# Side-chain swaps in an antibody against a LuxR-type domain

An arginine in a loop is the most distinctive residue of this binding site, and both chains of the starting antibody touch it. Arginine offers a partner several things at once: a positive charge, hydrogen-bond donors and a long side chain to lie against. This one belongs to the target, an HTH luxR-type domain-containing protein from Bacteroidota.

The target sequence, which may be one domain of the protein, is: MNREKDVVPSIMGIDTQDIKMIELIAEGRTYSEISEELKVKPSKVETLRKLLISKTRTRNTASLVSFAYRYGLLKV

The starting antibody Fv is: VH: QVQLQQSGAELAKPGASVNLSCKASGYTFTDSNMHWVKQRPGQGLEWIGYINPEEDITSYNQQFKDKATLTADKSSSTAYMQLSRLTYEDSSVYYCAREVFDDGFIYGGKLVWGTGTTVTVSS VL: DVLMTQIPLSLPVSLGDQASISCRSSQNLQIFPFLTFLEWYLQKPGQSPKLLIYKVSDRDSGVPDRFSGSGSGTDFTLKISRVEAEDLGVYYCFQTLHEPFTFGSGTKLEIK

In silico complex, binder last:
Amino acid sequence: MNREKDVVPSIMGIDTQDIKMIELIAEGRTYSEISEELKVKPSKVETLRKLLISKTRTRNTASLVSFAYRYGLLKV
Amino acid sequence: QVQLQQSGAELAKPGASVNLSCKASGYTFTDSNMHWVKQRPGQGLEWIGYINPEEDITSYNQQFKDKATLTADKSSSTAYMQLSRLTYEDSSVYYCAREVFDDGFIYGGKLVWGTGTTVTVSS
Amino acid sequence: DVLMTQIPLSLPVSLGDQASISCRSSQNLQIFPFLTFLEWYLQKPGQSPKLLIYKVSDRDSGVPDRFSGSGSGTDFTLKISRVEAEDLGVYYCFQTLHEPFTFGSGTKLEIK
Repeated sequence: MNREKDVVPSIMGIDTQDIKMIELIAEGRTYSEISEELKVKPSKVETLRKLLISKTRTRNTASLVSFAYRYGLLKV
Repeated sequence: QVQLQQSGAELAKPGASVNLSCKASGYTFTDSNMHWVKQRPGQGLEWIGYINPEEDITSYNQQFKDKATLTADKSSSTAYMQLSRLTYEDSSVYYCAREVFDDGFIYGGKLVWGTGTTVTVSS
Repeated sequence: DVLMTQIPLSLPVSLGDQASISCRSSQNLQIFPFLTFLEWYLQKPGQSPKLLIYKVSDRDSGVPDRFSGSGSGTDFTLKISRVEAEDLGVYYCFQTLHEPFTFGSGTKLEIK
């Protein structure tokens, strides 16, 4: 049991898989390609995308990508 | 003009449940999260959680996860919060608040608040 | 949970005074160098809270320039350069980086 894991707060609830997903979206990958890269079902890709939009409080996928670059979740 | 009209005051007994409503108008209800906030007299503000009305995705303050249930009805542009197993500590004003997107920003972290609903728990 | 500490809890002033309200977070609110999730709200008696300042220092539309916000990381300040009667009420800082989102305890700005 790792006590440090238990006390570290979530930053917007966004983890490494989430950041990878935003990166794949920004590269123009299809849901099928994202599904394969992340090893999740295609229906899960849509669910994860919608969850990311809620967590980042952005309006849509384009806003999510723009937010990520503007505020440093992704680097140019 | 009022964008978030909340339901009227509630008088309830301990152990009961109440269902509070927040009717949205003047913007697209499904475009942004709806937050709920509790204000006890003289004790400031507590964030309860939010719902994304498009997908019914919710996030709760763990302090409230057994107390509050957030739902949304897209057809009536109305968000709901049910408070269960009421105690005297639940007597408060409850606000809904929507996210607002700023010009020049994709996201601004701004809230516009509803009119508030007073809940009084009394035996 | 992130604790938001406001000082003072009560701030009596005369009209025309400068007022300064401090807000300190128990955790860093800055994500990367350009975004800090810190807002200020004013709640006048009998009203819902209304946004004054977001992202530490950005005034919401229609907010007078006598209101200014500053700070970074964990320490934030709201200043009112010349208090007017319409500024009276309770001021709250609010963080939205770490769930659960949390408000400061409030600062009541009132006439002495």

Every structure and every effect on binding described here is a computational prediction, not an experimental measurement. Binder residues carry the label VH or VL, and numbering runs sequentially along each chain. Each mutant is made from the best design so far, called the template, and compared with it.

## VH E99->L

The VH E99->L mutant ranks worse than the template. The original glutamate in CDR-H3 lies against the loop arginine, target R57, whereas the leucine mutant cannot be placed on the target with confidence. Leucine has similar bulk but no charge, so a plausible cost is the loss of an acidic partner for R57. The glutamate stays.

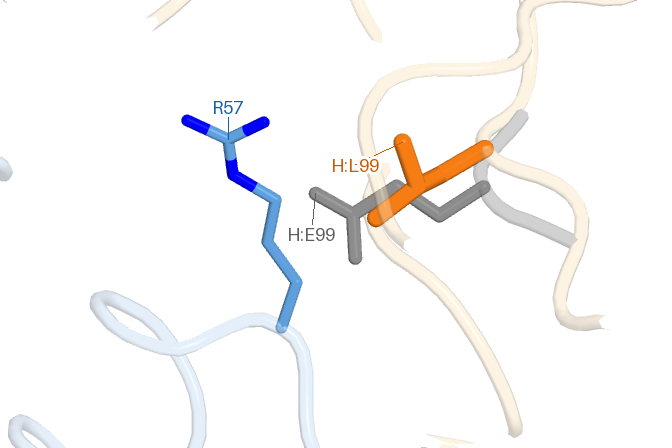
VH E99->L is shown beside target R57, with the old side chain in gray, the new one in orange and the target in blue. Here and below, any dashes link polar atoms that lie close in one sampled model; the text goes by what most predictions agree on, which may be fewer bonds.

## VH N33->D

With VH N33->D, the design scores far below the template. The CDR-H1 asparagine forms a hydrogen bond to the backbone of target S54, and the mutant yields no reliable binding geometry. Aspartate has nearly the same shape, but it adds a negative charge and lacks the amide's hydrogen-bond donor. Either difference could matter, and the swap is dropped.

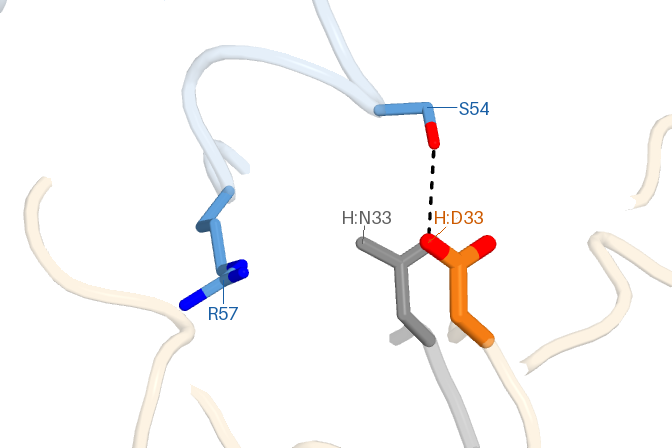
VH N33->D is shown with target S54 and R57.

## VH Y107->E

The VH Y107->E swap leaves the ranking about unchanged. The CDR-H3 tyrosine rests on target R57. In the mutant the antibody shifts, and the glutamate lies against target F67 and Y71, forming a hydrogen bond with the latter. VH N33 also gains a hydrogen bond to target S54. One arrangement appears to be traded for another of similar worth, and the template keeps its tyrosine.

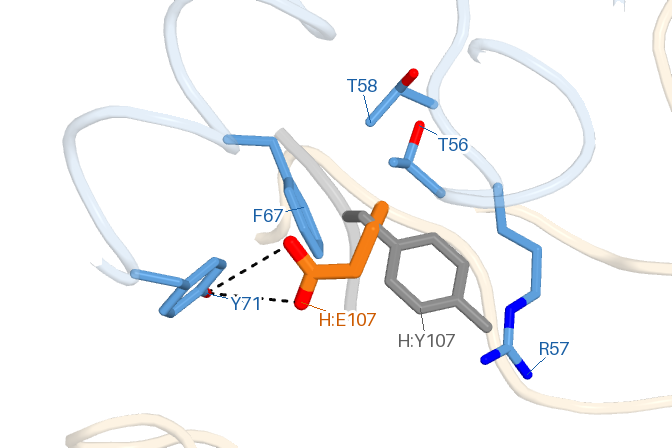
VH Y107->E appears among target T56, R57, T58, F67 and Y71.

## VH I57->E + VH F105->L

The calculation disfavors VH I57->E + VH F105->L. In the template, VH I57 in CDR-H2 sits against target K50 and L51, while VH F105 in CDR-H3 only grazes target R70. The mutant has no dependable placement. Glutamate might seem a good neighbor for a lysine, but it gives up nonpolar surface that suits a leucine. That cost cannot be separated from the loss of the phenylalanine ring, and neither swap is kept.

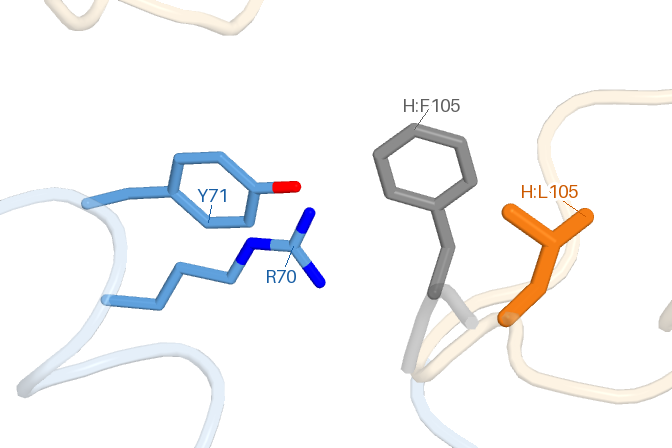
VH F105->L is drawn with target R70 and Y71.

## VH Y107->Q + VL L35->V

The pair VH Y107->Q + VL L35->V underperforms in silico. Before the swaps, the tyrosine contacts target R57, and the CDR-L1 leucine leans on target F67 and Y71. Afterward, the complex is too uncertain for contacts to be read. The shorter valine may reach those rings poorly, and the earlier tolerance of glutamate at VH 107 points in the same direction, but neither swap is tested alone. The template stands.

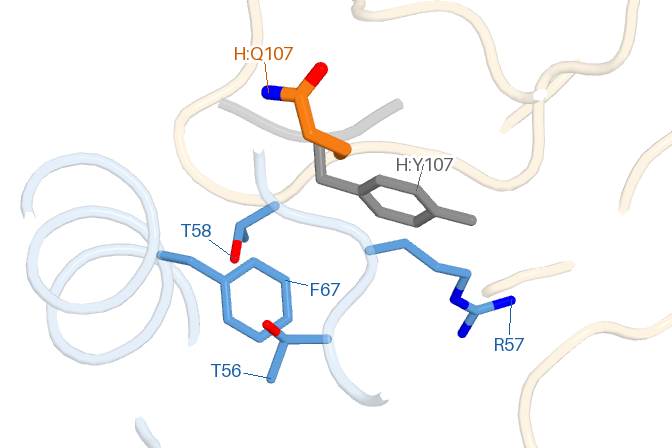
VH Y107->Q is laid onto the template's pose, near target T56, R57, T58 and F67.

## VL I31->L + VL L35->D

The modelled interface deteriorates with VL I31->L + VL L35->D, both in CDR-L1. The antibody moves, and VL L31 adds target F67 and Y71 to the I11 contact that isoleucine makes. VL D35 touches and hydrogen-bonds to target Y71 but no longer covers F67.

Elsewhere, VH Y50 meets target S54, and VL E99 gains a backbone hydrogen bond with target S10 and contact with M12. VL F32, however, leaves target Y71. The new contacts evidently do not compensate, perhaps because a carboxylate is costly to strip of water beside an aromatic patch. Both swaps are set aside.

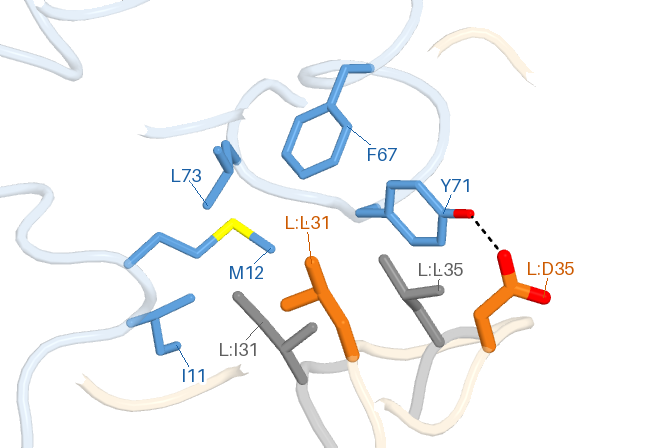
VL I31->L + VL L35->D is shown with target I11, M12, F67, Y71 and L73.

## VH F101->K + VH G104->S

The CDR-H3 mutant VH F101->K + VH G104->S scores below the template. The phenylalanine lies over target T58 and R59, and the glycine has no consistent target contact. No trustworthy pose emerges for the mutant. Lysine would replace a flat packing surface with a positive charge near an arginine, while serine could restrict the loop's shape. Either may contribute, and neither is carried forward.

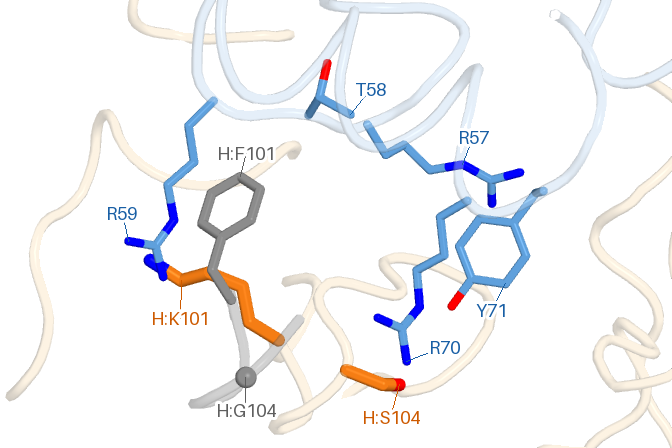
VH F101->K + VH G104->S appears with target R57, T58, R59, R70 and Y71.

## VH N33->R

The VH N33->R mutant scores above the template. The asparagine's hydrogen bond to the backbone of target S54 gives way to an arginine close to target R57, a pairing of like charges that does not itself explain the gain.

The benefit may lie elsewhere. VH E54 and VH Y107 now lie against target R59, and the backbone of VH Y107 gains a hydrogen bond to target R57. The longer side chain may therefore favor a seating that engages the target loop more fully. This mutant becomes the template.

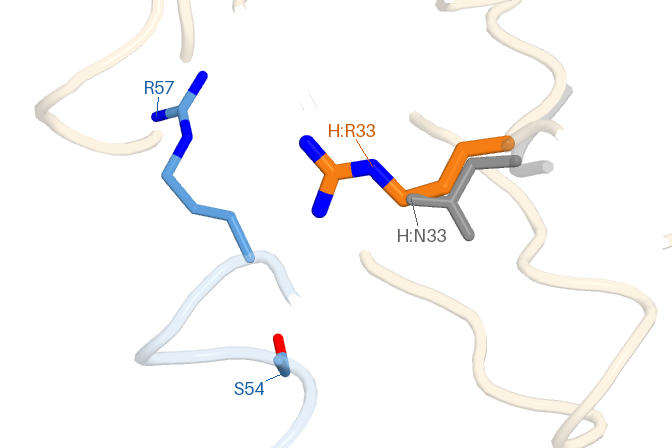
VH N33->R is shown near target S54 and R57, with the old binder laid onto the new pose.

## VL I31->L

On its own, VL I31->L ranks about level with the new template. Isoleucine touches target V8, I11 and M12, and leucine retains I11 and M12. This hydrophobic patch seems to accept either isomer. The result also casts suspicion on VL L35->D in the earlier pair, although the template has since changed. Isoleucine is retained.

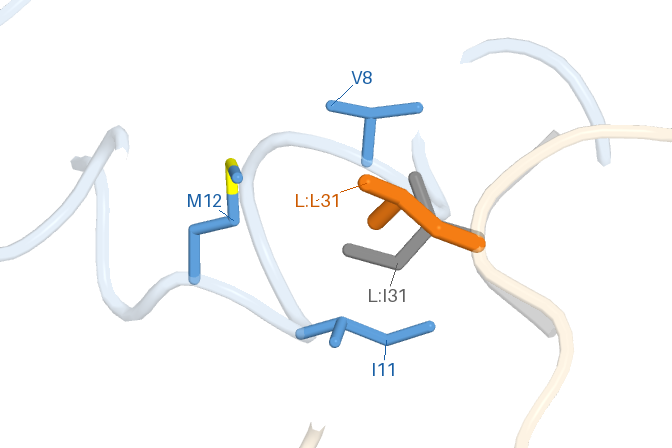
VL I31->L is drawn beside target V8, I11 and M12.

## VH R33->E

The charge reversal VH R33->E ranks worse. Glutamate replaces the like-charge pairing with a salt bridge to target R57, while VL F32 gains contact with target F67 and VL F101 with target R57. However, R57 loses hydrogen bonds from the VH Y107 backbone and from VL T96.

The salt bridge may draw the target arginine out of a more valuable network. Both acidic residues tried at VH 33 are disfavored, so opposite charge alone is a poor guide here. VH R33 remains.

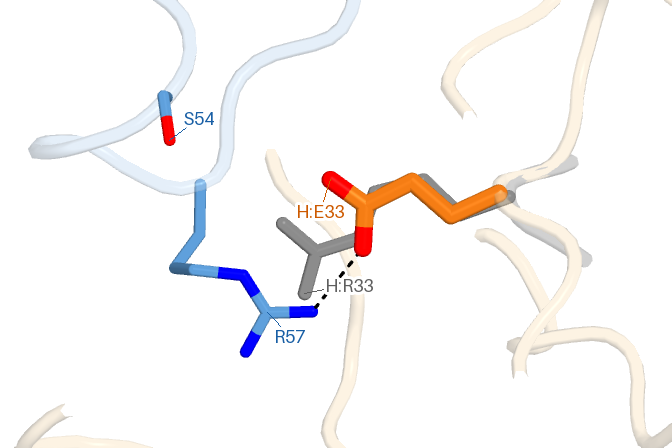
VH R33->E is shown with target S54 and R57.

## VH Y107->N + VH G109->Y

The calculation strongly disfavors VH Y107->N + VH G109->Y. In this template, the tyrosine's backbone hydrogen-bonds to target R57, including its main chain, and the residue rests on target T58 and R59. VH G109, also in CDR-H3, just brushes target R57. The mutant cannot be positioned reliably.

Asparagine could keep the backbone bonds in principle, but it offers much less surface, and a tyrosine in place of glycine could crowd the loop. The two effects are not separated, and both swaps are discarded.

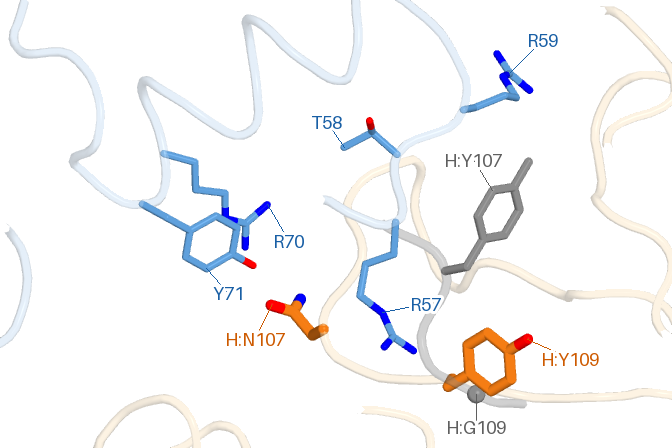
VH Y107->N + VH G109->Y is laid onto the template's pose, with target R57, T58, R59, R70 and Y71.

## VH E55->S + VH G109->Q

The VH E55->S + VH G109->Q mutant ranks far worse. In the template, the CDR-H2 glutamate forms a salt bridge with target R49, makes a backbone hydrogen bond to K50 and lies against I53 and N60. VH G109 makes only marginal contact with target R57. The mutant's placement is uncertain, but serine has neither the charge nor the reach to replace that salt bridge. Added bulk at VH 109 may also contribute. The template is unchanged.

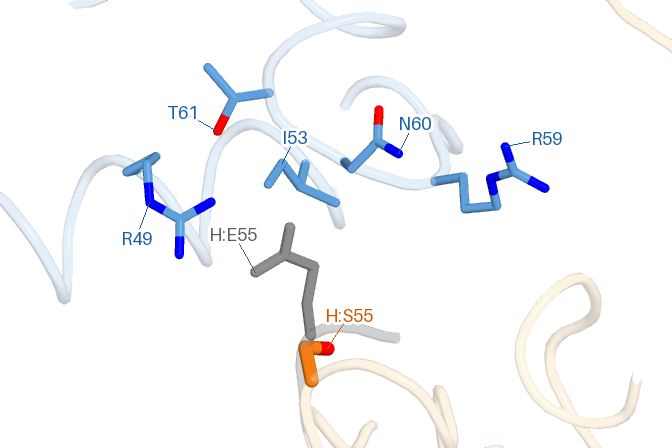
VH E55->S is laid onto the template's pose, beside target R49, I53, R59, N60 and T61.

## VH E55->S + VL I31->V

With VH E55->S + VL I31->V, the modelled interface deteriorates sharply. The serine touches only target K50, losing the salt bridge to R49 and the contacts with I53 and N60. The valine keeps target I11 but loses V8 and M12.

The antibody also shifts. VH R33 now hydrogen-bonds to the backbone of target S54 and rests on R57, and VH I57 meets target L51. In exchange, VH Y50 loses its hydrogen bond to target S54, VH N52 its bond to the backbone of target R59, and VH E54 its packing on R59. Both mutants containing VH E55->S fare much worse, which suggests that the glutamate anchors CDR-H2, though neither isolates it. These swaps are dropped.

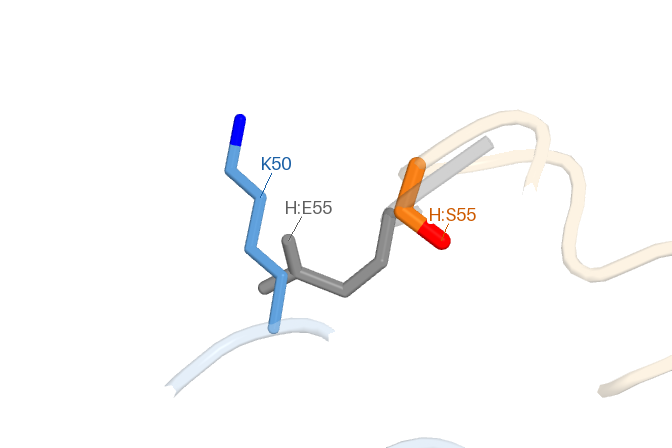
VH E55->S is shown near target K50, with the old binder laid onto the new pose.

## VH G104->A

The VH G104->A swap scores far below the template. Glycine only skims target R70 and Y71, alanine makes no persistent contact, and the neighboring VH F105 loses contact with target S63. These small changes hardly explain so large an effect. Glycine may permit a CDR-H3 backbone conformation that other residues resist, an inference that also fits the earlier mutant carrying serine here. The glycine is kept.

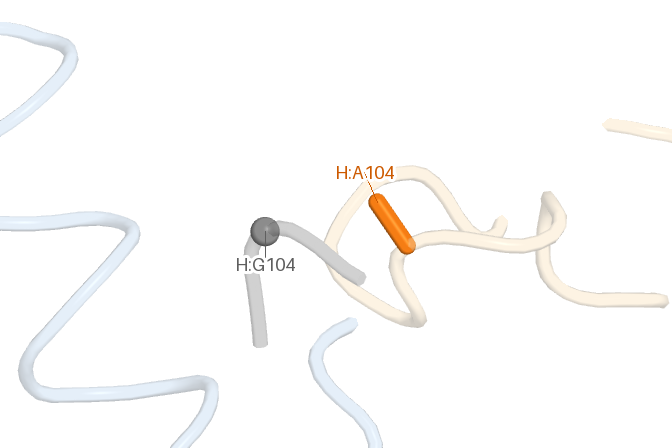
VH G104->A is shown with the old binder laid onto the new pose and no target residue close enough to draw.

## VH I106->F + VL F32->A

The pair VH I106->F + VL F32->A outperforms the template in silico. In CDR-H3, isoleucine contacts target R57 and F67, and phenylalanine keeps both while adding T58 and Y71. In CDR-L1, VL F32 touches target V8 and Y71, whereas alanine has no lasting contact. VH F105 again loses target S63, so that loss is compatible with a better ranking.

The new ring appears to bridge the target's loop and its aromatic patch, and the alanine may leave it room beside target Y71. Neither swap can take the credit alone, and both are carried forward.

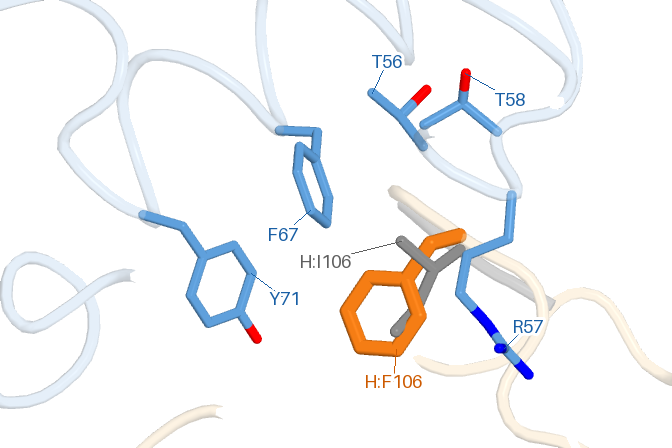
VH I106->F is shown among target T56, R57, T58, F67 and Y71.

## The resulting design

The best design is VH N33->R + VH I106->F + VL F32->A. It ranks far better than the starting antibody, and its interface is predicted with moderate confidence.

Its sequence is: VH: QVQLQQSGAELAKPGASVNLSCKASGYTFTDSRMHWVKQRPGQGLEWIGYINPEEDITSYNQQFKDKATLTADKSSSTAYMQLSRLTYEDSSVYYCAREVFDDGFFYGGKLVWGTGTTVTVSS VL: DVLMTQIPLSLPVSLGDQASISCRSSQNLQIAPFLTFLEWYLQKPGQSPKLLIYKVSDRDSGVPDRFSGSGSGTDFTLKISRVEAEDLGVYYCFQTLHEPFTFGSGTKLEIK

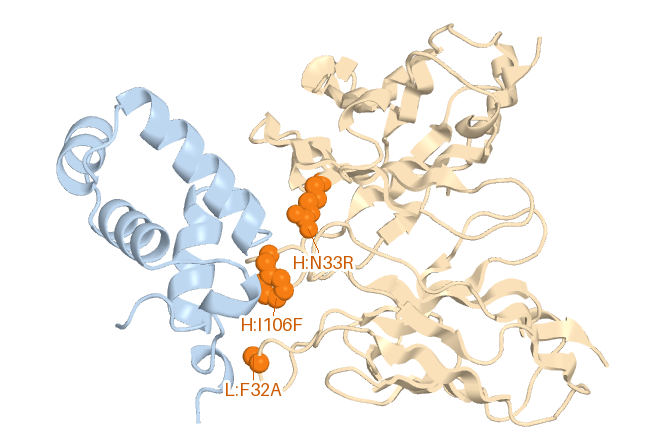
The whole final complex is shown with the target in pale blue, the binder in pale orange and the side chains that differ from the start as orange spheres.

## What this target wants from a binder

The predictions favor a binder that surrounds target R57, with a salt bridge from VH E99, hydrogen bonds from VL T96 and the VH Y107 backbone, and aromatic packing from VH F106 and VL F37. Nearby basic residues take acidic partners: VH D31 and VH E54 pair with target R59, and VH E55 with target R49. VH F101 and VH Y107 also lie against R59.

On the helices, the favored partners are nonpolar: phenylalanine at VH 106 for target F67 and Y71, tested only together with alanine at VL 32; leucine at VL 35 for target Y71; and isoleucine or leucine at VL 31 for target I11.

At VH 33, the calculation prefers arginine and disfavors acidic residues, even one that makes a salt bridge. It also argues against leucine at VH 99 and against enlarging VH G104. Less directly, paired swaps warn against shortening VH E55 or adding bulk at VH G109. On this target, predicted binding appears to depend more on preserving the network around the arginine loop than on adding any single attractive contact.